Side-chain requirements for a nanobody against Peptostreptococcus thioredoxin

The site on Peptostreptococcus thioredoxin posed a problem of mixed chemistry. Nonpolar side chains from strand and helix lay among charged and polar ones, so a binder had to cover hydrophobic surface without stripping water from charges it could not pair. Swaps in a nanobody were assessed in rounds, each against the incumbent, the best design so far. All structures and outcomes were computed predictions, and none was checked by experiment.

Target sequence: MKLLVWNKENSIEDVIKKDKIVILEFGSEVCGACKSINYKLSNWIEEREGIVGYYIAVEDNMELAAELGIFSSPVVMVYVEEALTIREAGYFGLEQILKDILRYKNLLEDK

Starting nanobody: EVQLVESGGGLVQAGGSLRLSCVASGITSSIYFMAWYRQPPGNERDWVATIIVRRIEYADSVKGRFTVSRDNAKNTLYLQMNSLEPEDTATYYCWDLFNEIWGQGTLVTVSS

The predicted pose of the binder on its target:
Amino acid sequence: MKLLVWNKENSIEDVIKKDKIVILEFGSEVCGACKSINYKLSNWIEEREGIVGYYIAVEDNMELAAELGIFSSPVVMVYVEEALTIREAGYFGLEQILKDILRYKNLLEDK
Amino acid sequence: EVQLVESGGGLVQAGGSLRLSCVASGITSSIYFMAWYRQPPGNERDWVATIIVRRIEYADSVKGRFTVSRDNAKNTLYLQMNSLEPEDTATYYCWDLFNEIWGQGTLVTVSS
């Protein structure tokens, strides 16, 4: 199962409120790494509560990408209770991002 | 590497106010999961306040007198301290809950 597809009629503010943790993946058809990231992220999210993800095609959302300063792909942004906590672009280790998200999730739950 | 630098400490009379700053720097800095601690002379560090995104909790001894706030543009956490008492004398530290790092501390001395 893939990430949810961005609906242009939703605002970024509405989307980041969808759950405690919201992951945005910006990608494109010409981005080779984007398919692998999309697949891994989709599978990882599917197993977890309190986390939702969106895939945003940059070529279809150029105004939003410009507003967020996104000039290349892939980009991963993670909002924790609407706060931007992770932003990685170009070359990054997805596994470390996923570990950081779980650490934020644990801190929110503070057992 | 994340670093925390506190500032704003000093000498103040009882009843006075100070605002402490904690500037976070580094590749992965997060001021959303932070805490303030203080270490009175000759004592262990005591918890003062914690901020987890929007939730702020205070130690009973500082409730109503201390306020935590954040300036995202400056990547800075603040501790506004009002109605200061001699018992508030301590070195104040910020703590990054996510990265588990301390700042160097800033000394606050409250005279009677």

Residues were numbered sequentially along each chain, without an antibody scheme. In the starting model, the binder's CDR1 placed Tyr32 on target Ala83 and Phe33 on target Val80, Tyr104, Leu107 and Leu108. In CDR2, Val53 rested on target Glu81, while Arg54 and Arg55 formed salt bridges with target Glu82 and Glu81, respectively. Leu97 and Phe98 of CDR3 lay against the helical part of the site.

(1) With Tyr32→Arg + Phe33→Leu + Leu97→Val, predicted affinity fell sharply. No reliable complex emerged, so the new contacts were unknown. Removing both CDR1 rings and shortening the side chain on target Leu107 may have cost nonpolar coverage, but no single swap could be blamed.

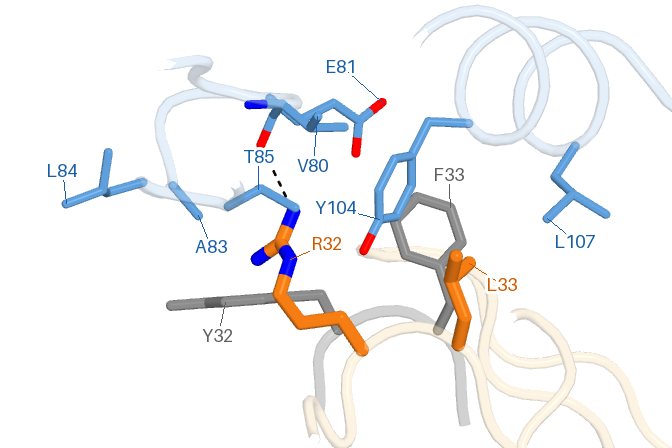
Binder Phe33→Leu and Tyr32→Arg near target Val80, Ala83, Tyr104 and Leu107, with old side chains gray, new ones orange and target residues blue. In every panel, a dashed line is a polar contact in that particular model; the text goes by what most predictions agree on, which may be fewer bonds.

(2) As for Phe98→Trp, the nanobody was predicted to bind far worse. Phe98 had lain against target Asp100, Arg103, Tyr104 and Leu107, with a backbone hydrogen bond to Arg103. The variant could not be placed with confidence, and the indole perhaps fitted this helical surface poorly.

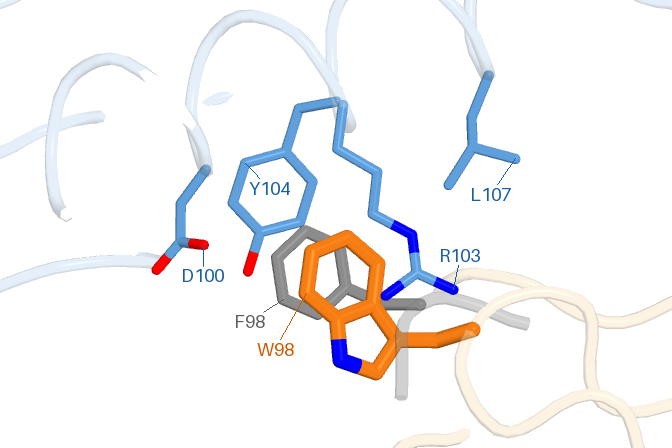
Binder Phe98→Trp beside target Asp100, Arg103, Tyr104 and Leu107.

(3) Tyr32→Phe + Arg54→Phe + Phe98→Leu seemed to hurt modelled binding severely. The swaps removed a hydroxyl from the ring on target Ala83, the charge paired with target Glu82 and the ring on the helix. Without a dependable structure, their effects could not be traced.

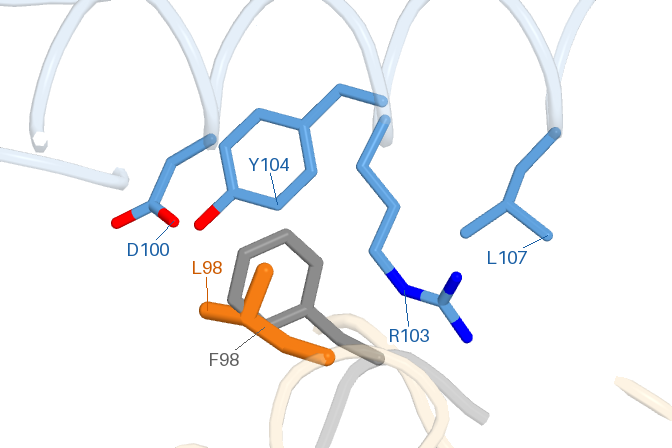
Binder Phe98→Leu with target Asp100, Arg103, Tyr104 and Leu107.

(4) For Phe98→Leu alone, computed affinity showed a steep decline from the incumbent, still the starting design. The binding geometry was again uncertain. Hydrophobicity by itself apparently did not replace the ring's fit around target Tyr104, and this swap could have sufficed for the preceding loss.

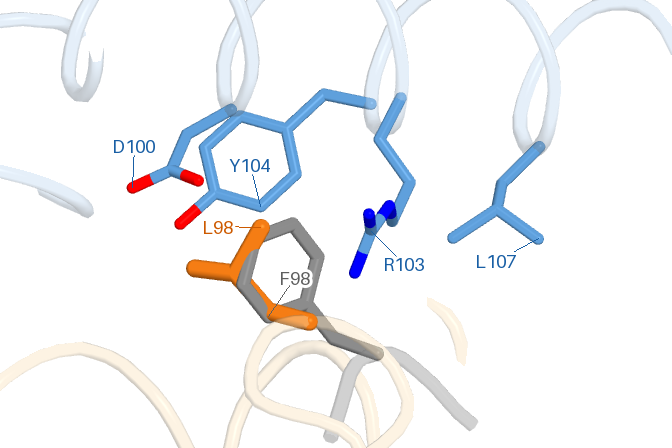
Binder Phe98→Leu against target Asp100, Arg103, Tyr104 and Leu107.

(5) With Tyr32→Trp + Phe98→Val, predicted affinity rose, and both swaps entered the incumbent. Trp32 kept the contact with target Ala83, extended to Thr85 and hydrogen-bonded to the backbone of Leu84, as suits a broad ring bearing an NH donor. Val98 still met target Asp100, Arg103 and Tyor104, but lacked the former Leu107 packing and backbone bond. Also lost were the packing of binder Phe33 on target Val80, that of binder Val53 on target Glu81, and the salt bridge of binder Arg54. The new strand contacts plausibly outweighed these losses, although neither swap was isolated.

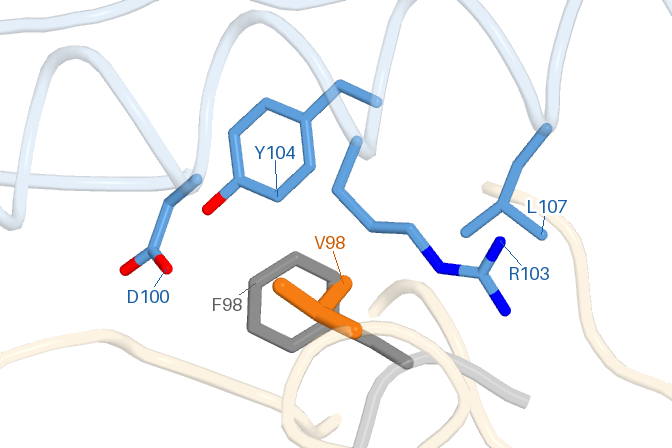
Binder Phe98→Val beside target Asp100, Arg103, Tyr104 and Leu107.

(6) As for Val53→Tyr, the design ended up binding much worse in the model. Val53 had only grazed target Val80, Glu81, Ala83 and Leu108, and the variant found no convincing placement. Whatever room lay there may not have suited a rigid ring.

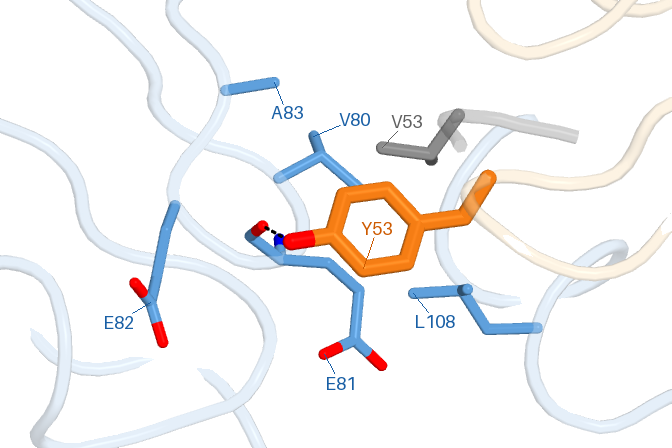
Binder Val53→Tyr near target Val80, Glu81, Ala83 and Leu108.

(7) Thr28→Trp + Phe33→Ile appeared very harmful to predicted binding. In CDR1, Thr28 had brushed target Glu88 and Asp100, while Phe33 covered target Tyr104, Leu107 and Leu108. Either added bulk or the missing phenyl ring could have been responsible, and no trustworthy complex was available to distinguish them.

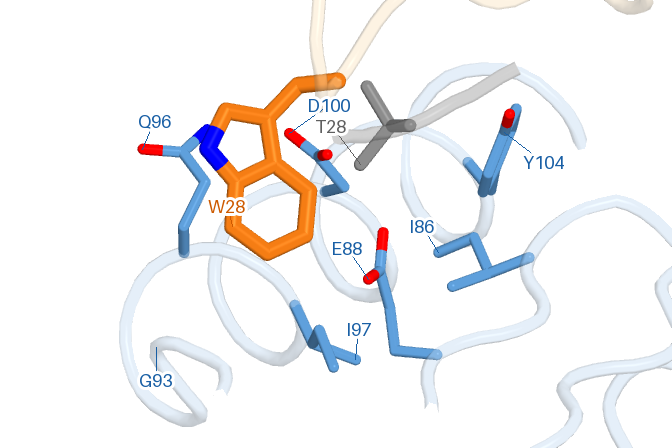
Binder Thr28→Trp among target Glu88, Gln96, Asp100 and Tyr104.

(8) For Phe33→Glu + Leu97→Tyr, expected affinity dropped far below that of the incumbent. Binder Leu97 had packed against target Leu107 and made a backbone hydrogen bond to Arg103. The new arrangement was unresolved, but a carboxylate on the hydrophobic patch formerly under Phe33 would probably have been costly to desolvate.

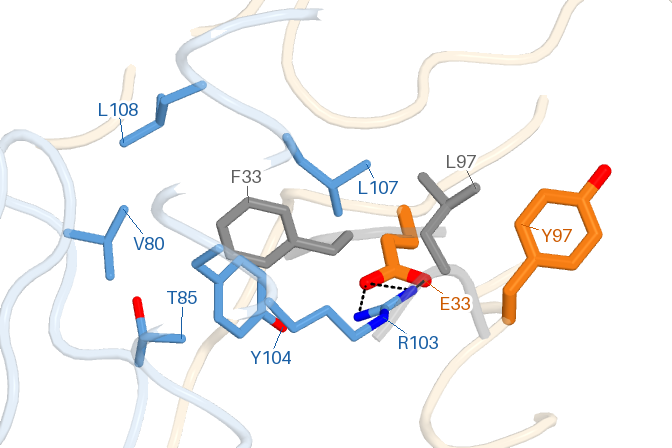
Binder Phe33→Glu and Leu97→Tyr with target Arg103, Tyr104, Leu107 and Leu108.

(9) With Val53→Lys + Asn99→Arg, computed affinity fell steeply. The old side chains had lightly touched acidic target residues, Glu81 from CDR2 and Asp100 from CDR3, so positive charges might have seemed complementary. The model nevertheless settled on no clear binding mode, suggesting that nearby opposite charge was not sufficient.

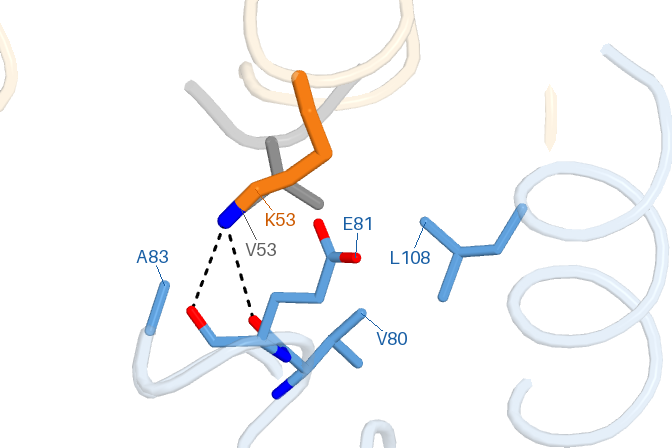
Binder Val53→Lys near target Val80, Glu81, Ala83 and Leu108.

(10) As for Ile27→Tyr + Ser29→Asn + Phe33→Trp, the nanobody was expected to bind far more weakly. Binder Ile27 and Ser29 had made only marginal contact, with target Glu88 and Thr85 respectively. Enlarging the well-packed Phe33 was therefore a plausible cause, although the predicted complex was too uncertain to show it.

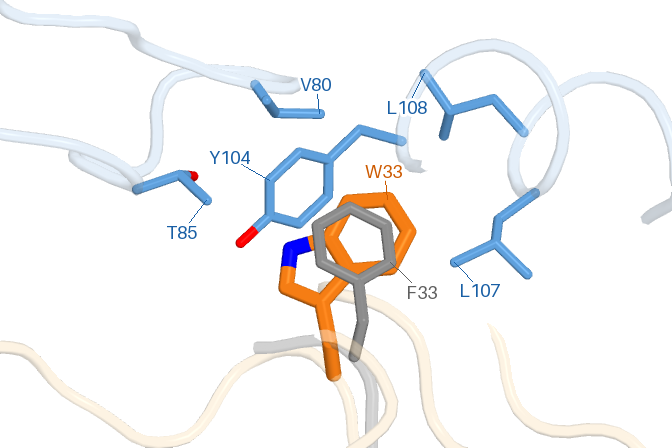
Binder Phe33→Trp beside target Val80, Tyr104, Leu107 and Leu108.

(11) Thr28→Asn + Ile52→Phe + Val98→Tyr seemed to damage modelled binding greatly. Ile52 of CDR2 had skimmed target Leu107 and Leu108, and Val98 had sat on target Asp100, Arg103 and Tyr104. The added rings may have crowded the helix, but there was no credible structure to inspect.

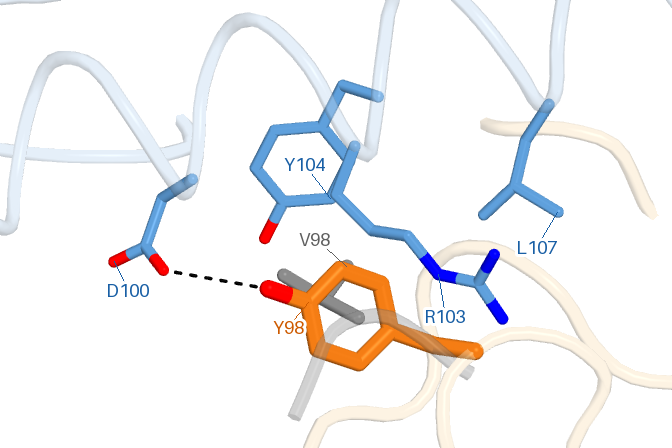
Binder Val98→Tyr against target Asp100, Arg103, Tyr104 and Leu107.

(12) For Ile27→Arg + Thr28→Lys + Arg54→Ile, the prediction was a large decline in affinity from the incumbent. Lys28 gained packing on target Gln96 and a salt bridge with Asp100, whereas Arg27 found no lasting partner. Binder Arg54 had hydrogen-bonded to the backbone of target Glu81 and rested on Ala83, but Ile54 merely grazed Glu81. That loss may have outweighed the new ion pair.

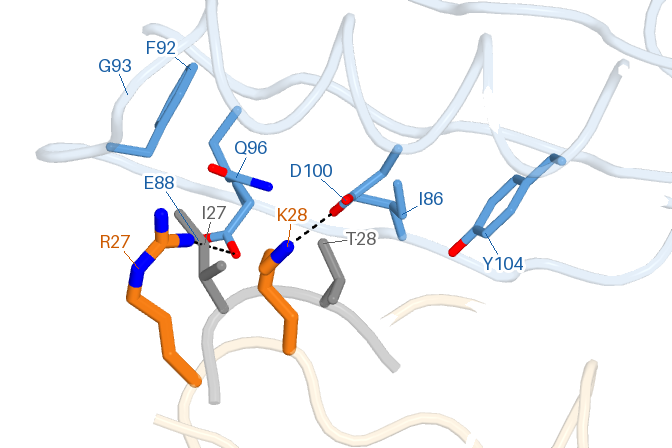
Binder Thr28→Lys and Ile27→Arg near target Glu88, Gln96 and Asp100.

(13) With Ile27→Leu + Arg54→Gln + Asn99→Phe, predicted affinity fell heavily. Neither Leu27 nor Phe99 engaged the target steadily, Gln54 only brushed target Glu81 and Ala83, and binder Val98 lost its packing on target Arg103. The result again suggested a role for the reach and hydrogen bonding of Arg54, without isolating it.

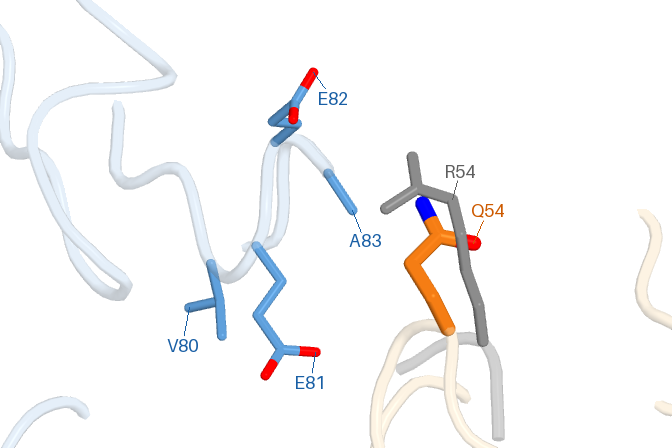
Binder Arg54→Gln with target Val80, Glu81, Glu82 and Ala83.

(14) As for Thr28→His + Phe33→Met + Leu97→Tyr, computed binding ended up much weaker. His28 scarcely reached target Glu88, Met33 held target Tyr104 and Leu107 but lost Leu108, and Tyr97 reproduced the contacts of leucine. Binder Arg55 also came close to target Lys20. Reduced hydrophobic coverage and repulsion between these like charges could both have contributed.

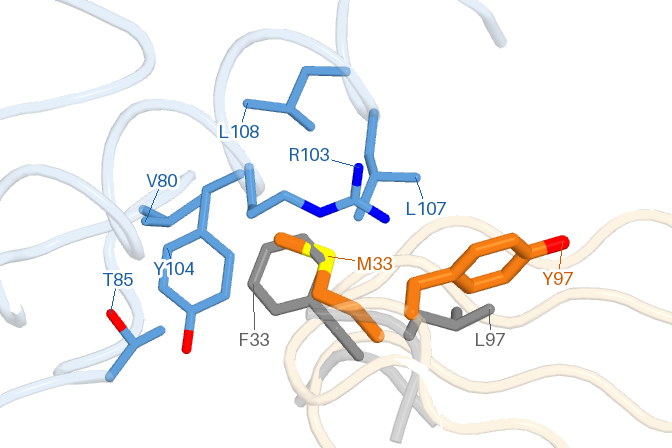
Binder Phe33→Met and Leu97→Tyr beside target Arg103, Tyr104, Leu107 and Leu108.

(15) Leu97→Val appeared to hurt predicted binding badly. Valine retained both the backbone hydrogen bond to target Arg103 and the packing on Leu107, so the contacts did not explain the loss. A shorter, β-branched side chain may have supported CDR3 less well.

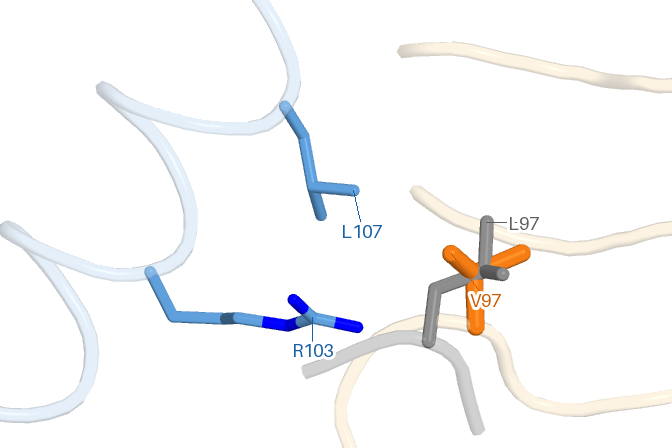
Binder Leu97→Val next to target Arg103 and Leu107.

(16) For Ile27→Tyr + Val53→Met + Glu57→Lys, modelled affinity improved on the incumbent, and all three swaps were carried forward. Met53 packed against target Val80 and Glu81, which valine had hardly reached. A flexible, uncharged chain plausibly fitted where tyrosine and lysine had not. In CDR2, Lys57 hydrogen-bonded to the backbone of target Lys111, whereas glutamate had lacked a stable contact. Tyr27 made no persistent contact, and the credit could not be apportioned.

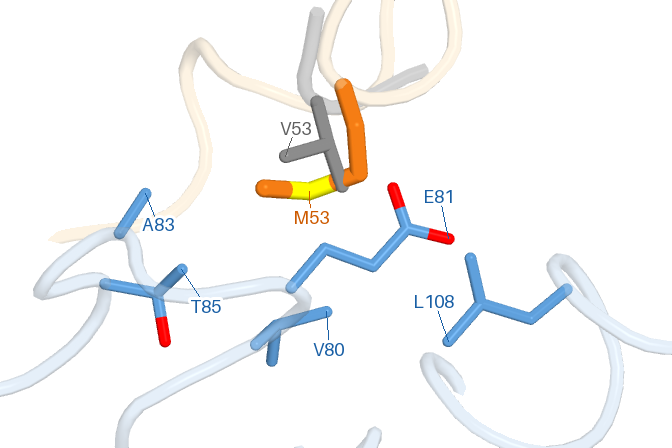
Binder Val53→Met among target Val80, Glu81, Ala83 and Leu108.

(17) With Asn99→Arg, predicted affinity rose, and the swap was kept. Asn99 had no steady contact in the incumbent, whereas arginine lay against target Gln96 and Asp100 and formed a salt bridge with the latter, a likely source of the gain. Binder Ser30 also acquired a main-chain hydrogen bond with the backbone of target Thr85, and binder Val98 regained packing on target Asp100, which had lapsed. This implicated Lys53 in the loss of round 9, although the backgrounds differed.

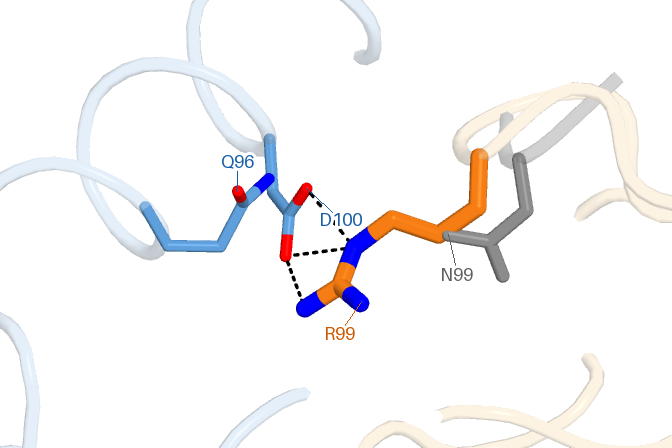
Binder Asn99→Arg beside target Gln96 and Asp100.

The best design overall carried Ile27→Tyr + Tyr32→Trp + Val53→Met + Glu57→Lys + Phe98→Val + Asn99→Arg. It was predicted to bind far better than the starting nanobody, through a confidently modelled interface.

Final sequence: EVQLVESGGGLVQAGGSLRLSCVASGYTSSIWFMAWYRQPPGNERDWVATIIMRRIKYADSVKGRFTVSRDNAKNTLYLQMNSLEPEDTATYYCWDLVREIWGQGTLVTVSS

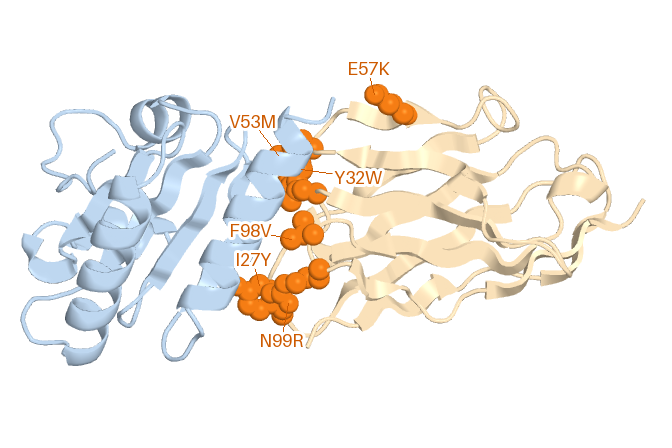
The whole final complex, with the target pale blue, the binder pale orange and side chains that differ from the start shown as orange spheres.

Taken together, the predictions favored a hydrophobic center with a polar rim. Binder Phe33 covered target Tyr104, Leu107 and Leu108, with binder Leu97 and Val98 also on the helix. Toward the strands, the favored designs had an indole at binder position 32, able both to pack and to donate a hydrogen bond, and a flexible nonpolar chain at 53. Binder Thr28 hydrogen-bonded to target Arg87 and Glu88, and binder Ser30 to target Thr85. At the rim, binder Arg54 and Arg55 engaged target Glu81, binder Arg99 paired with target Asp100, and binder Glu100 with target Arg103. Neither Tyr27 nor Lys57 figured among the binder's final contacts.

The predictions argued against tyrosine, and probably lysine, at binder position 53, and against shortening Leu97 to valine. Every design that replaced Phe33 or Arg54 fared much worse, although those swaps always came with others. Position 98 followed no simple size rule, since tryptophan and leucine were each disfavored relative to phenylalanine, and valine was tested only alongside Trp32. Added charge was favored where it reached a partner and left the existing packing and hydrogen bonds intact.